# Reading a minibinder's interface with a DUF3969 protein

The target, a DUF3969 family protein from Escherichia: MENIMQLVCTIDNKYMDKFMAILLSGVLHSLKEGTITIDESELLVFRPFISRLLHKNDCDKELIEIIDLGCDLENIESLVPEYLDDAIKNLIIKTSDFTYAIKDSYPLSNKMEHAVSFMFRD

The starting design, a 90-residue minibinder: MSKDKVLAYARLLIGAVKNVGKEGEDKLKAGEKVSNKDVKKAMEETAERVLDDFIKDNPETAPDRGYMISLADQLVEIGAKKFEEFKAAN

The predicted pose of the binder on its target:
Amino acid sequence: MENIMQLVCTIDNKYMDKFMAILLSGVLHSLKEGTITIDESELLVFRPFISRLLHKNDCDKELIEIIDLGCDLENIESLVPEYLDDAIKNLIIKTSDFTYAIKDSYPLSNKMEHAVSFMFRD
Amino acid sequence: MSKDKVLAYARLLIGAVKNVGKEGEDKLKAGEKVSNKDVKKAMEETAERVLDDFIKDNPETAPDRGYMISLADQLVEIGAKKFEEFKAAN
């Protein structure tokens, strides 16, 4: 019987902004390099549901704005494809500025849990 | 028209047209009758306001009005089609 391993991320709400900033940076740089597609980035993080969830949990408004702007990349591609690369570059800059602004807000401690774990399912 | 102005305008258009589509979707979910024509007209109207306001706020873009109208028309077609598909599926 095949056992399916699933990656699970468990992040306390207090650390959500920093974790999401790191994830967004990885996704946006991958988009810029062409190693993932806009569709793949939407499966990962650029979904309106994610924006609503972060808002419900009082996450930083700048983080939510970055996700909302990322959700618009499909429309940017459809409407002004020649400017898609610049739109991605602008989001990378915005995400980098956000990440830097919060770099000291979440100091390491012995209470920082293992955010990534694996679960086995049938 | 500069790259930054094109992107700023496009994002405002996208936001405005999406908001109209979302309002139409919410009305459908509440059991109201919503016609495709009325939603598309509302999208056209909001896109026109975005265009006019953008030129007012960025007067150097006025010579590019024809290009800006073409982008607005394209986005309204995309948005209206997405609403039609949502309505047909729901």

The site is largely helical. The target's nonpolar L69, I76, L79, V80 and A87 and aromatic Y83 lie among polar residues such as D72, E74, N75 and D86. The binder meets this surface with helices 1 and 3.

All structures and binding outcomes here are computer predictions, not measurements. Each round compares a variant with the parent, the best design so far.

## Round 1: L71→Y

What happens when a leucine on the binder's helix 3 becomes tyrosine?

Prediction: The change is computed to be strongly unfavorable. L71 rests against the target's L79 and V80, whereas the variant cannot be placed reliably. The larger, hydroxyl-bearing ring may not fit that nonpolar spot. L71 stays.

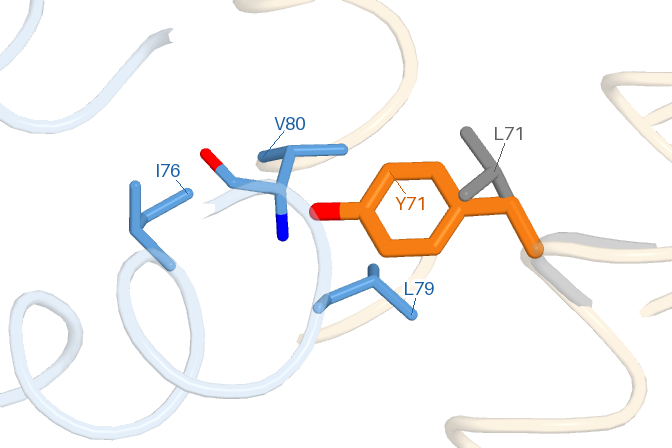
L71→Y laid onto the parent's pose, with the old side chain gray, the new one orange, and target I76, L79 and V80 blue. In every panel, a dashed line is a polar contact in that particular model; the text follows the consensus of the predictions, so the two can differ.

## Round 2: K3→A

How much does the lysine near the start of helix 1 matter?

Prediction: Replacing it is computed to be neutral. Alanine gives up the salt bridge to target D86 but touches both D86 and Y83, and binder K82 loses its hydrogen bond to target N75. Neither bond seems essential. The parent is kept.

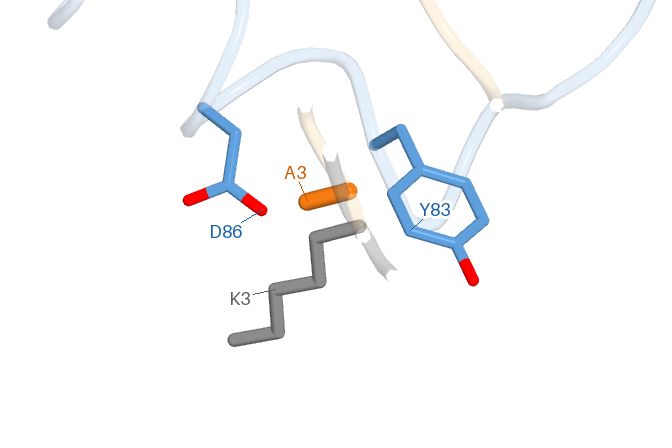
K3→A beside target Y83 and D86.

## Round 3: D4→S and A10→S

What do two serines do to helix 1?

Prediction: This variant is predicted to bind more weakly. Position 4 loses a glancing contact with target N90, while position 10 still grazes I76, L79 and V80. Elsewhere, binder L75 leaves target L79, and binder K82 loses its salt bridge to E74. Neither change can be blamed separately, and both are dropped.

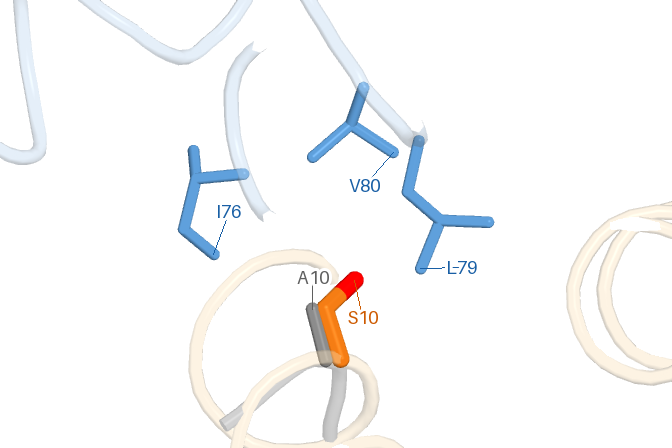
A10→S near target I76, L79 and V80.

## Round 4: L75→D

Suppose a leucine at the interface becomes an acid. Which way does binding move?

Prediction: The design is predicted to bind much more tightly. Like leucine, D75 on helix 3 touches target L79, but it also hydrogen-bonds to target N75, which binder K82 releases. The binder's I14 and Q74 now reach L79 too. A polar residue plausibly suits this border of the nonpolar patch. D75 is carried forward.

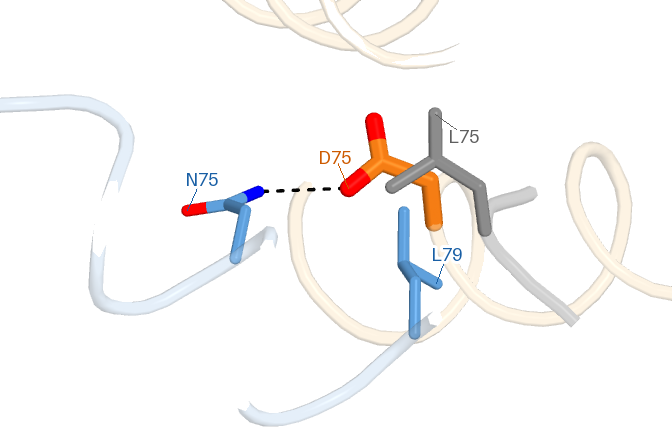
L75→D with target N75 and L79.

## Round 5: R11→H

How does histidine compare with arginine partway along helix 1?

Prediction: Histidine is computed to be favorable. In the parent, R11 lies against target L69 alone. H11 keeps that contact, adds D72 and I76, and hydrogen-bonds to D72, although binder I14 slips off I76. The compact ring seems to serve polar and nonpolar neighbors at once. H11 joins the parent.

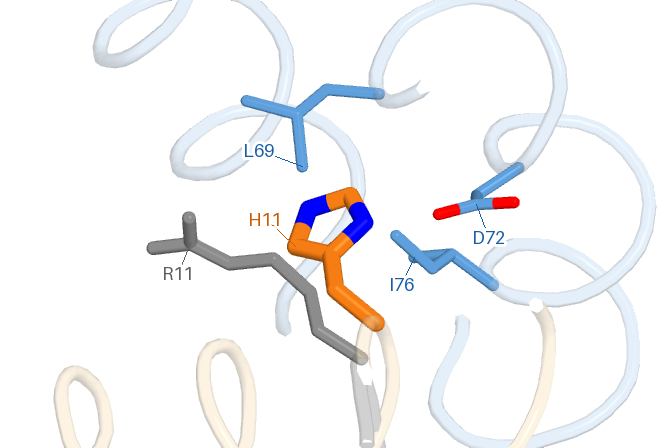
R11→H among target L69, D72 and I76.

## Round 6: L7→F

What if helix 1 presents an aromatic ring at position 7?

Prediction: The variant is predicted to bind more weakly. L7 nestles among the target's I76, Y83, D86 and A87. Phenylalanine keeps all but I76, which binder I14 picks up. The broad, rigid ring may fit less well than a branched aliphatic chain. Leucine remains.

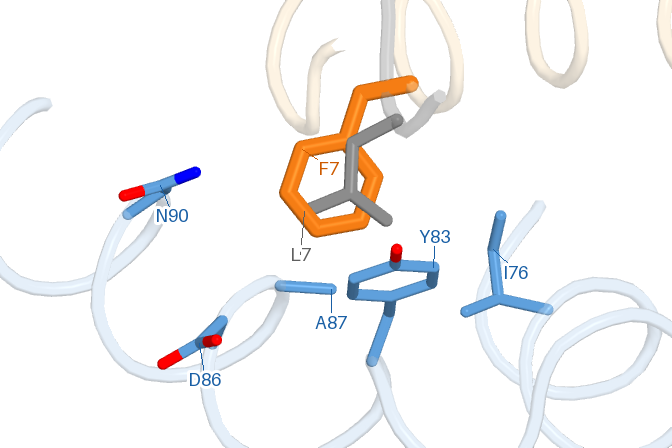
L7→F with target I76, Y83, D86, A87 and N90.

## Round 7: K82→H

What follows when lysine gives way to histidine on helix 3?

Prediction: Computed binding is about the same. K82 forms a salt bridge with target E74, while the shorter histidine finds no lasting partner. The bridge apparently adds little, as is common for ion pairs that compete with water. The parent keeps K82.

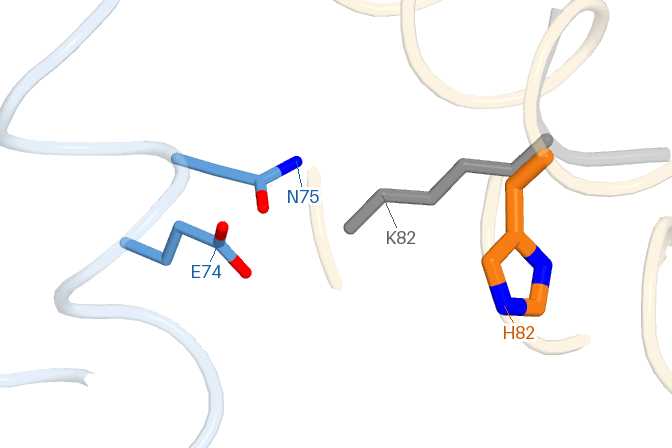
K82→H near target E74 and N75.

## Round 8: L7→N

Asparagine is roughly leucine's shape, but polar. How does it fare at position 7?

Prediction: It is computed to be highly unfavorable. Of leucine's target partners, I76, Y83, D86 and A87, only A87 remains. An amide is costly to strip of water, and this mostly nonpolar surface probably offers little in return. The change is discarded.

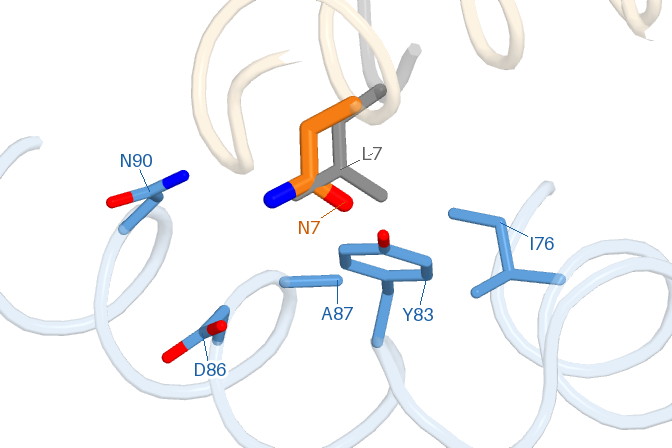
L7→N with target I76, Y83, D86, A87 and N90.

## Round 9: K18→R and K22→L

What comes of replacing two helix 1 lysines together?

Prediction: The resulting design is predicted to bind more tightly. R18 keeps the salt bridge to target D72 and shifts a hydrogen bond from the target's backbone at C71 to that at D68. K22 sits against the target's like-charged R52, whereas L22 leans on P48. Binder D26 now pairs with R52, and binder I14 regains target I76.

Relief of charge repulsion is a plausible contributor, but the changes cannot be credited separately. Both are carried forward.

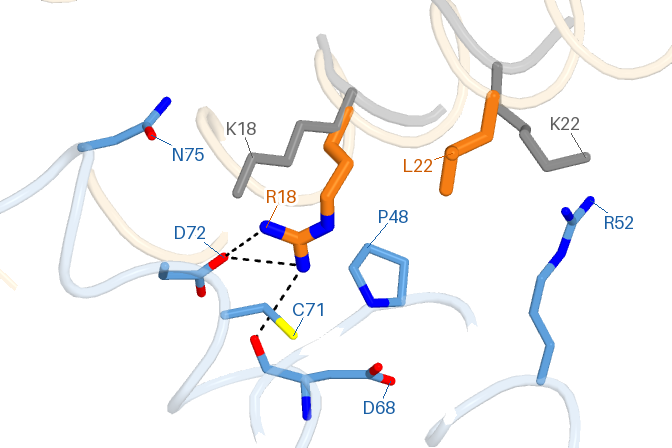
K18→R and K22→L with target P48, R52, D68, C71, D72 and N75.

## Round 10: D26→R

What does reversing the charge at binder position 26 do?

Prediction: The reversal is computed to be neutral. The salt bridge from helix 1 to target R52 disappears, and arginine makes no persistent contact. That bridge is therefore unlikely to explain the previous round's gain. D26 stays.

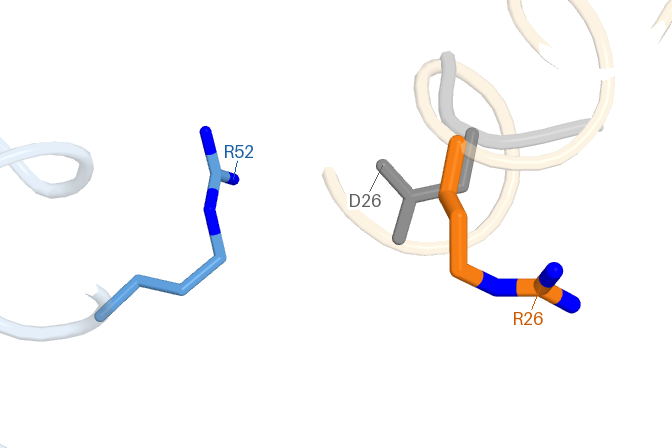
D26→R near target R52.

## Round 11: A30→G and G79→A

Does it matter if helix 1 loses a methyl group and helix 3 gains one?

Prediction: Modelled binding hardly moves. Neither binder position holds on to the target, before or after. Alanine generally supports helices better than glycine, so any effects on folding might cancel. Neither change is kept.

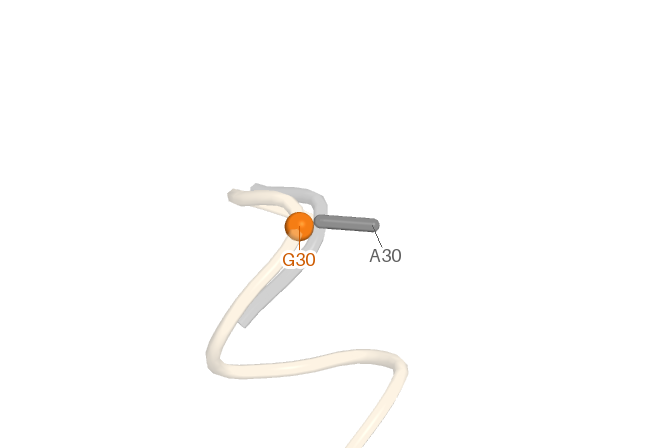
A30→G, with no target residue close enough to be drawn.

## Round 12: V6→Y and R18→V

What if one helix 1 side chain grows while another shrinks and loses its charge?

Prediction: This variant is predicted to bind far more weakly, and no dependable bound arrangement emerges. In the parent, V6 touches target Y83, and R18 bonds to target D68 and D72. Crowding at position 6, lost polar bonds at 18, or both could be responsible. The parent stands.

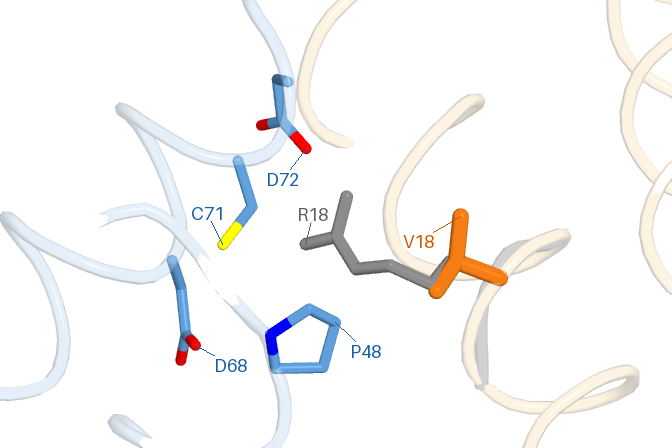
R18→V laid onto the parent's pose, with target P48, D68, C71 and D72.

## Round 13: L7→R

With the target's acidic D86 nearby, how does arginine do at position 7?

Prediction: Arginine is computed to be strongly unfavorable. Leucine's seat among target I76, Y83, D86 and A87 gives way to an uncertain placement of the whole binder. A long, charged chain probably cannot be accommodated there, even beside an acid. L7 is retained.

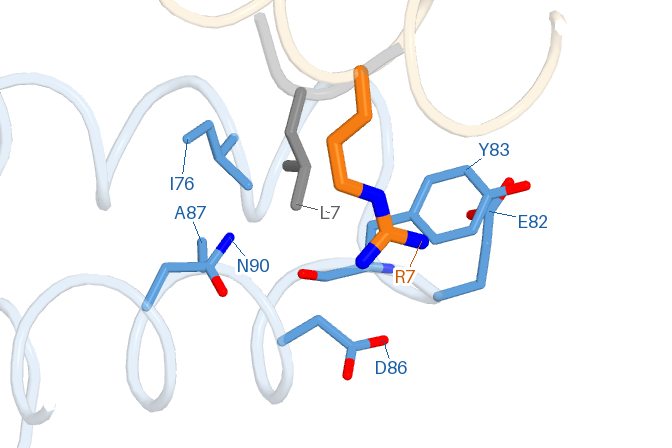
L7→R laid onto the parent's pose, with target I76, E82, Y83, D86, A87 and N90.

## Round 14: L7→I

And what of leucine's isomer, isoleucine?

Prediction: It is predicted to bind about as tightly. I7 keeps target Y83, D86 and A87 but loses I76, while binder V6 gains target V80. Phenylalanine also loses I76, so its penalty more likely reflects size or shape than that contact alone. The parent is unchanged.

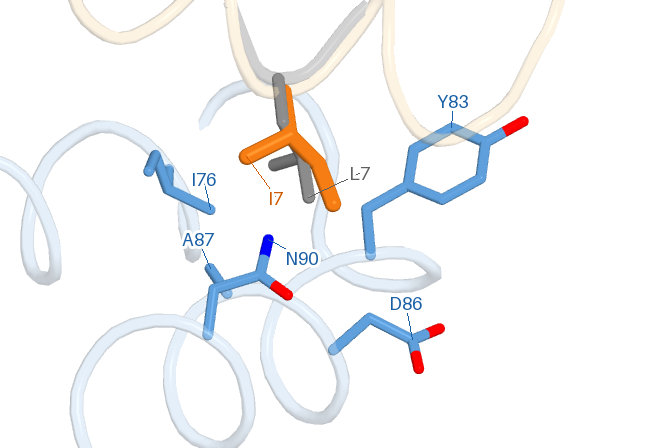
L7→I with target I76, Y83, D86, A87 and N90.

## Round 15: D75→R

What happens when binder position 75 turns from negative to positive?

Prediction: The swap is computed to be neutral. Arginine lacks aspartate's hydrogen bond but lies against target N75 and L79, and binder K82 loses its bridge to target E74. Since either charge serves, polarity may matter here more than a particular bond. D75 stays.

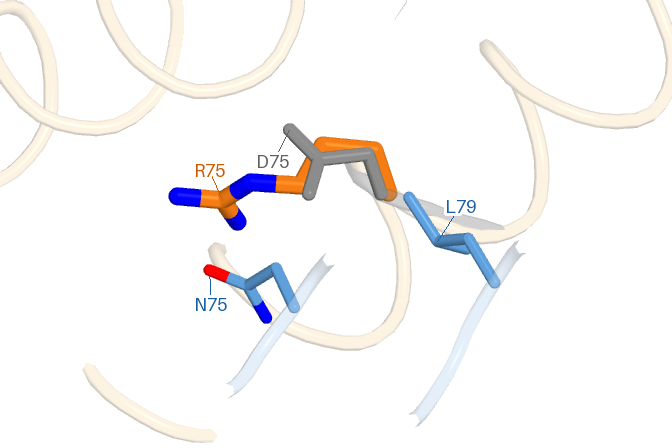
D75→R beside target N75 and L79.

## Round 16: L12→A

What is the effect of trimming this helix 1 leucine?

Prediction: Computed binding is essentially unchanged. Neither leucine nor alanine here has a stable target contact, so the interface presumably has little to lose. The parent keeps L12.

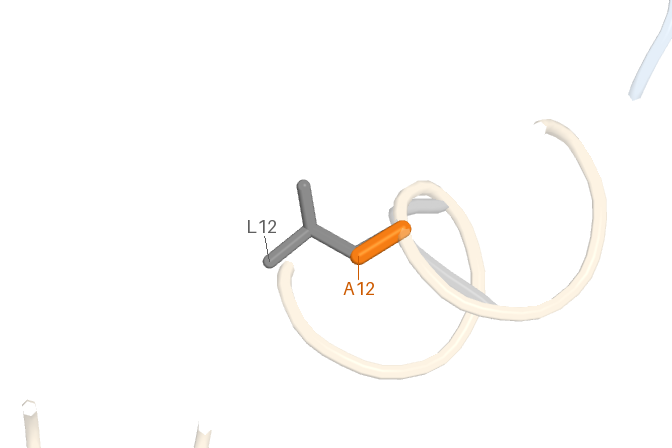
L12→A, with no target residue near enough to appear.

## Round 17: Y67→E

How does the design respond when a helix 3 tyrosine becomes glutamate?

Prediction: The change is computed to be neutral. Y67 only brushes the target's V80, E82 and Y83, and glutamate makes no sustained contact. Such light touches seem to contribute little. Y67 remains.

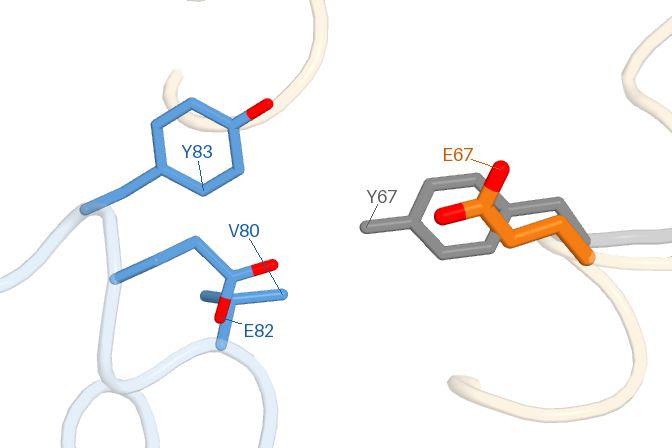
Y67→E near target V80, E82 and Y83.

## What this target wants

The best of the series is the round 9 design, carrying R11→H, K18→R, K22→L and L75→D. It is predicted to bind much more tightly than the start.

Its sequence: MSKDKVLAYAHLLIGAVRNVGLEGEDKLKAGEKVSNKDVKKAMEETAERVLDDFIKDNPETAPDRGYMISLADQDVEIGAKKFEEFKAAN

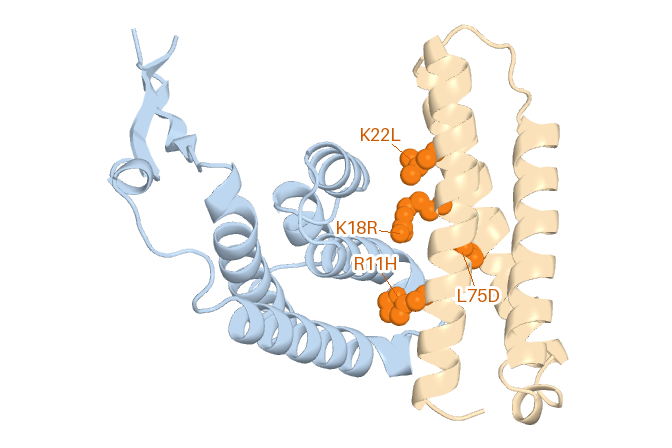
The whole final complex, with the target pale blue, the binder pale orange, and side chains that differ from the start as orange spheres.

The predictions favor a medium-sized aliphatic center: leucine or isoleucine at binder position 7, against target Y83 and A87, and leucine at 71, against target L79 and V80. Binder V6 and I14 also line the interface, though neither is tested alone.

Around that center, they favor histidine at 11, reaching target D72 and I76, and aspartate or arginine over leucine at 75, beside target N75. Arginine at 18 and leucine at 22 are favored as a pair, meeting target D68, D72 and P48. The salt bridges from binder positions 3, 26 and 82 each appear dispensable.

The predictions argue against phenylalanine, asparagine or arginine at 7, tyrosine at 71, serines at both 4 and 10, and tyrosine at 6 combined with valine at 18.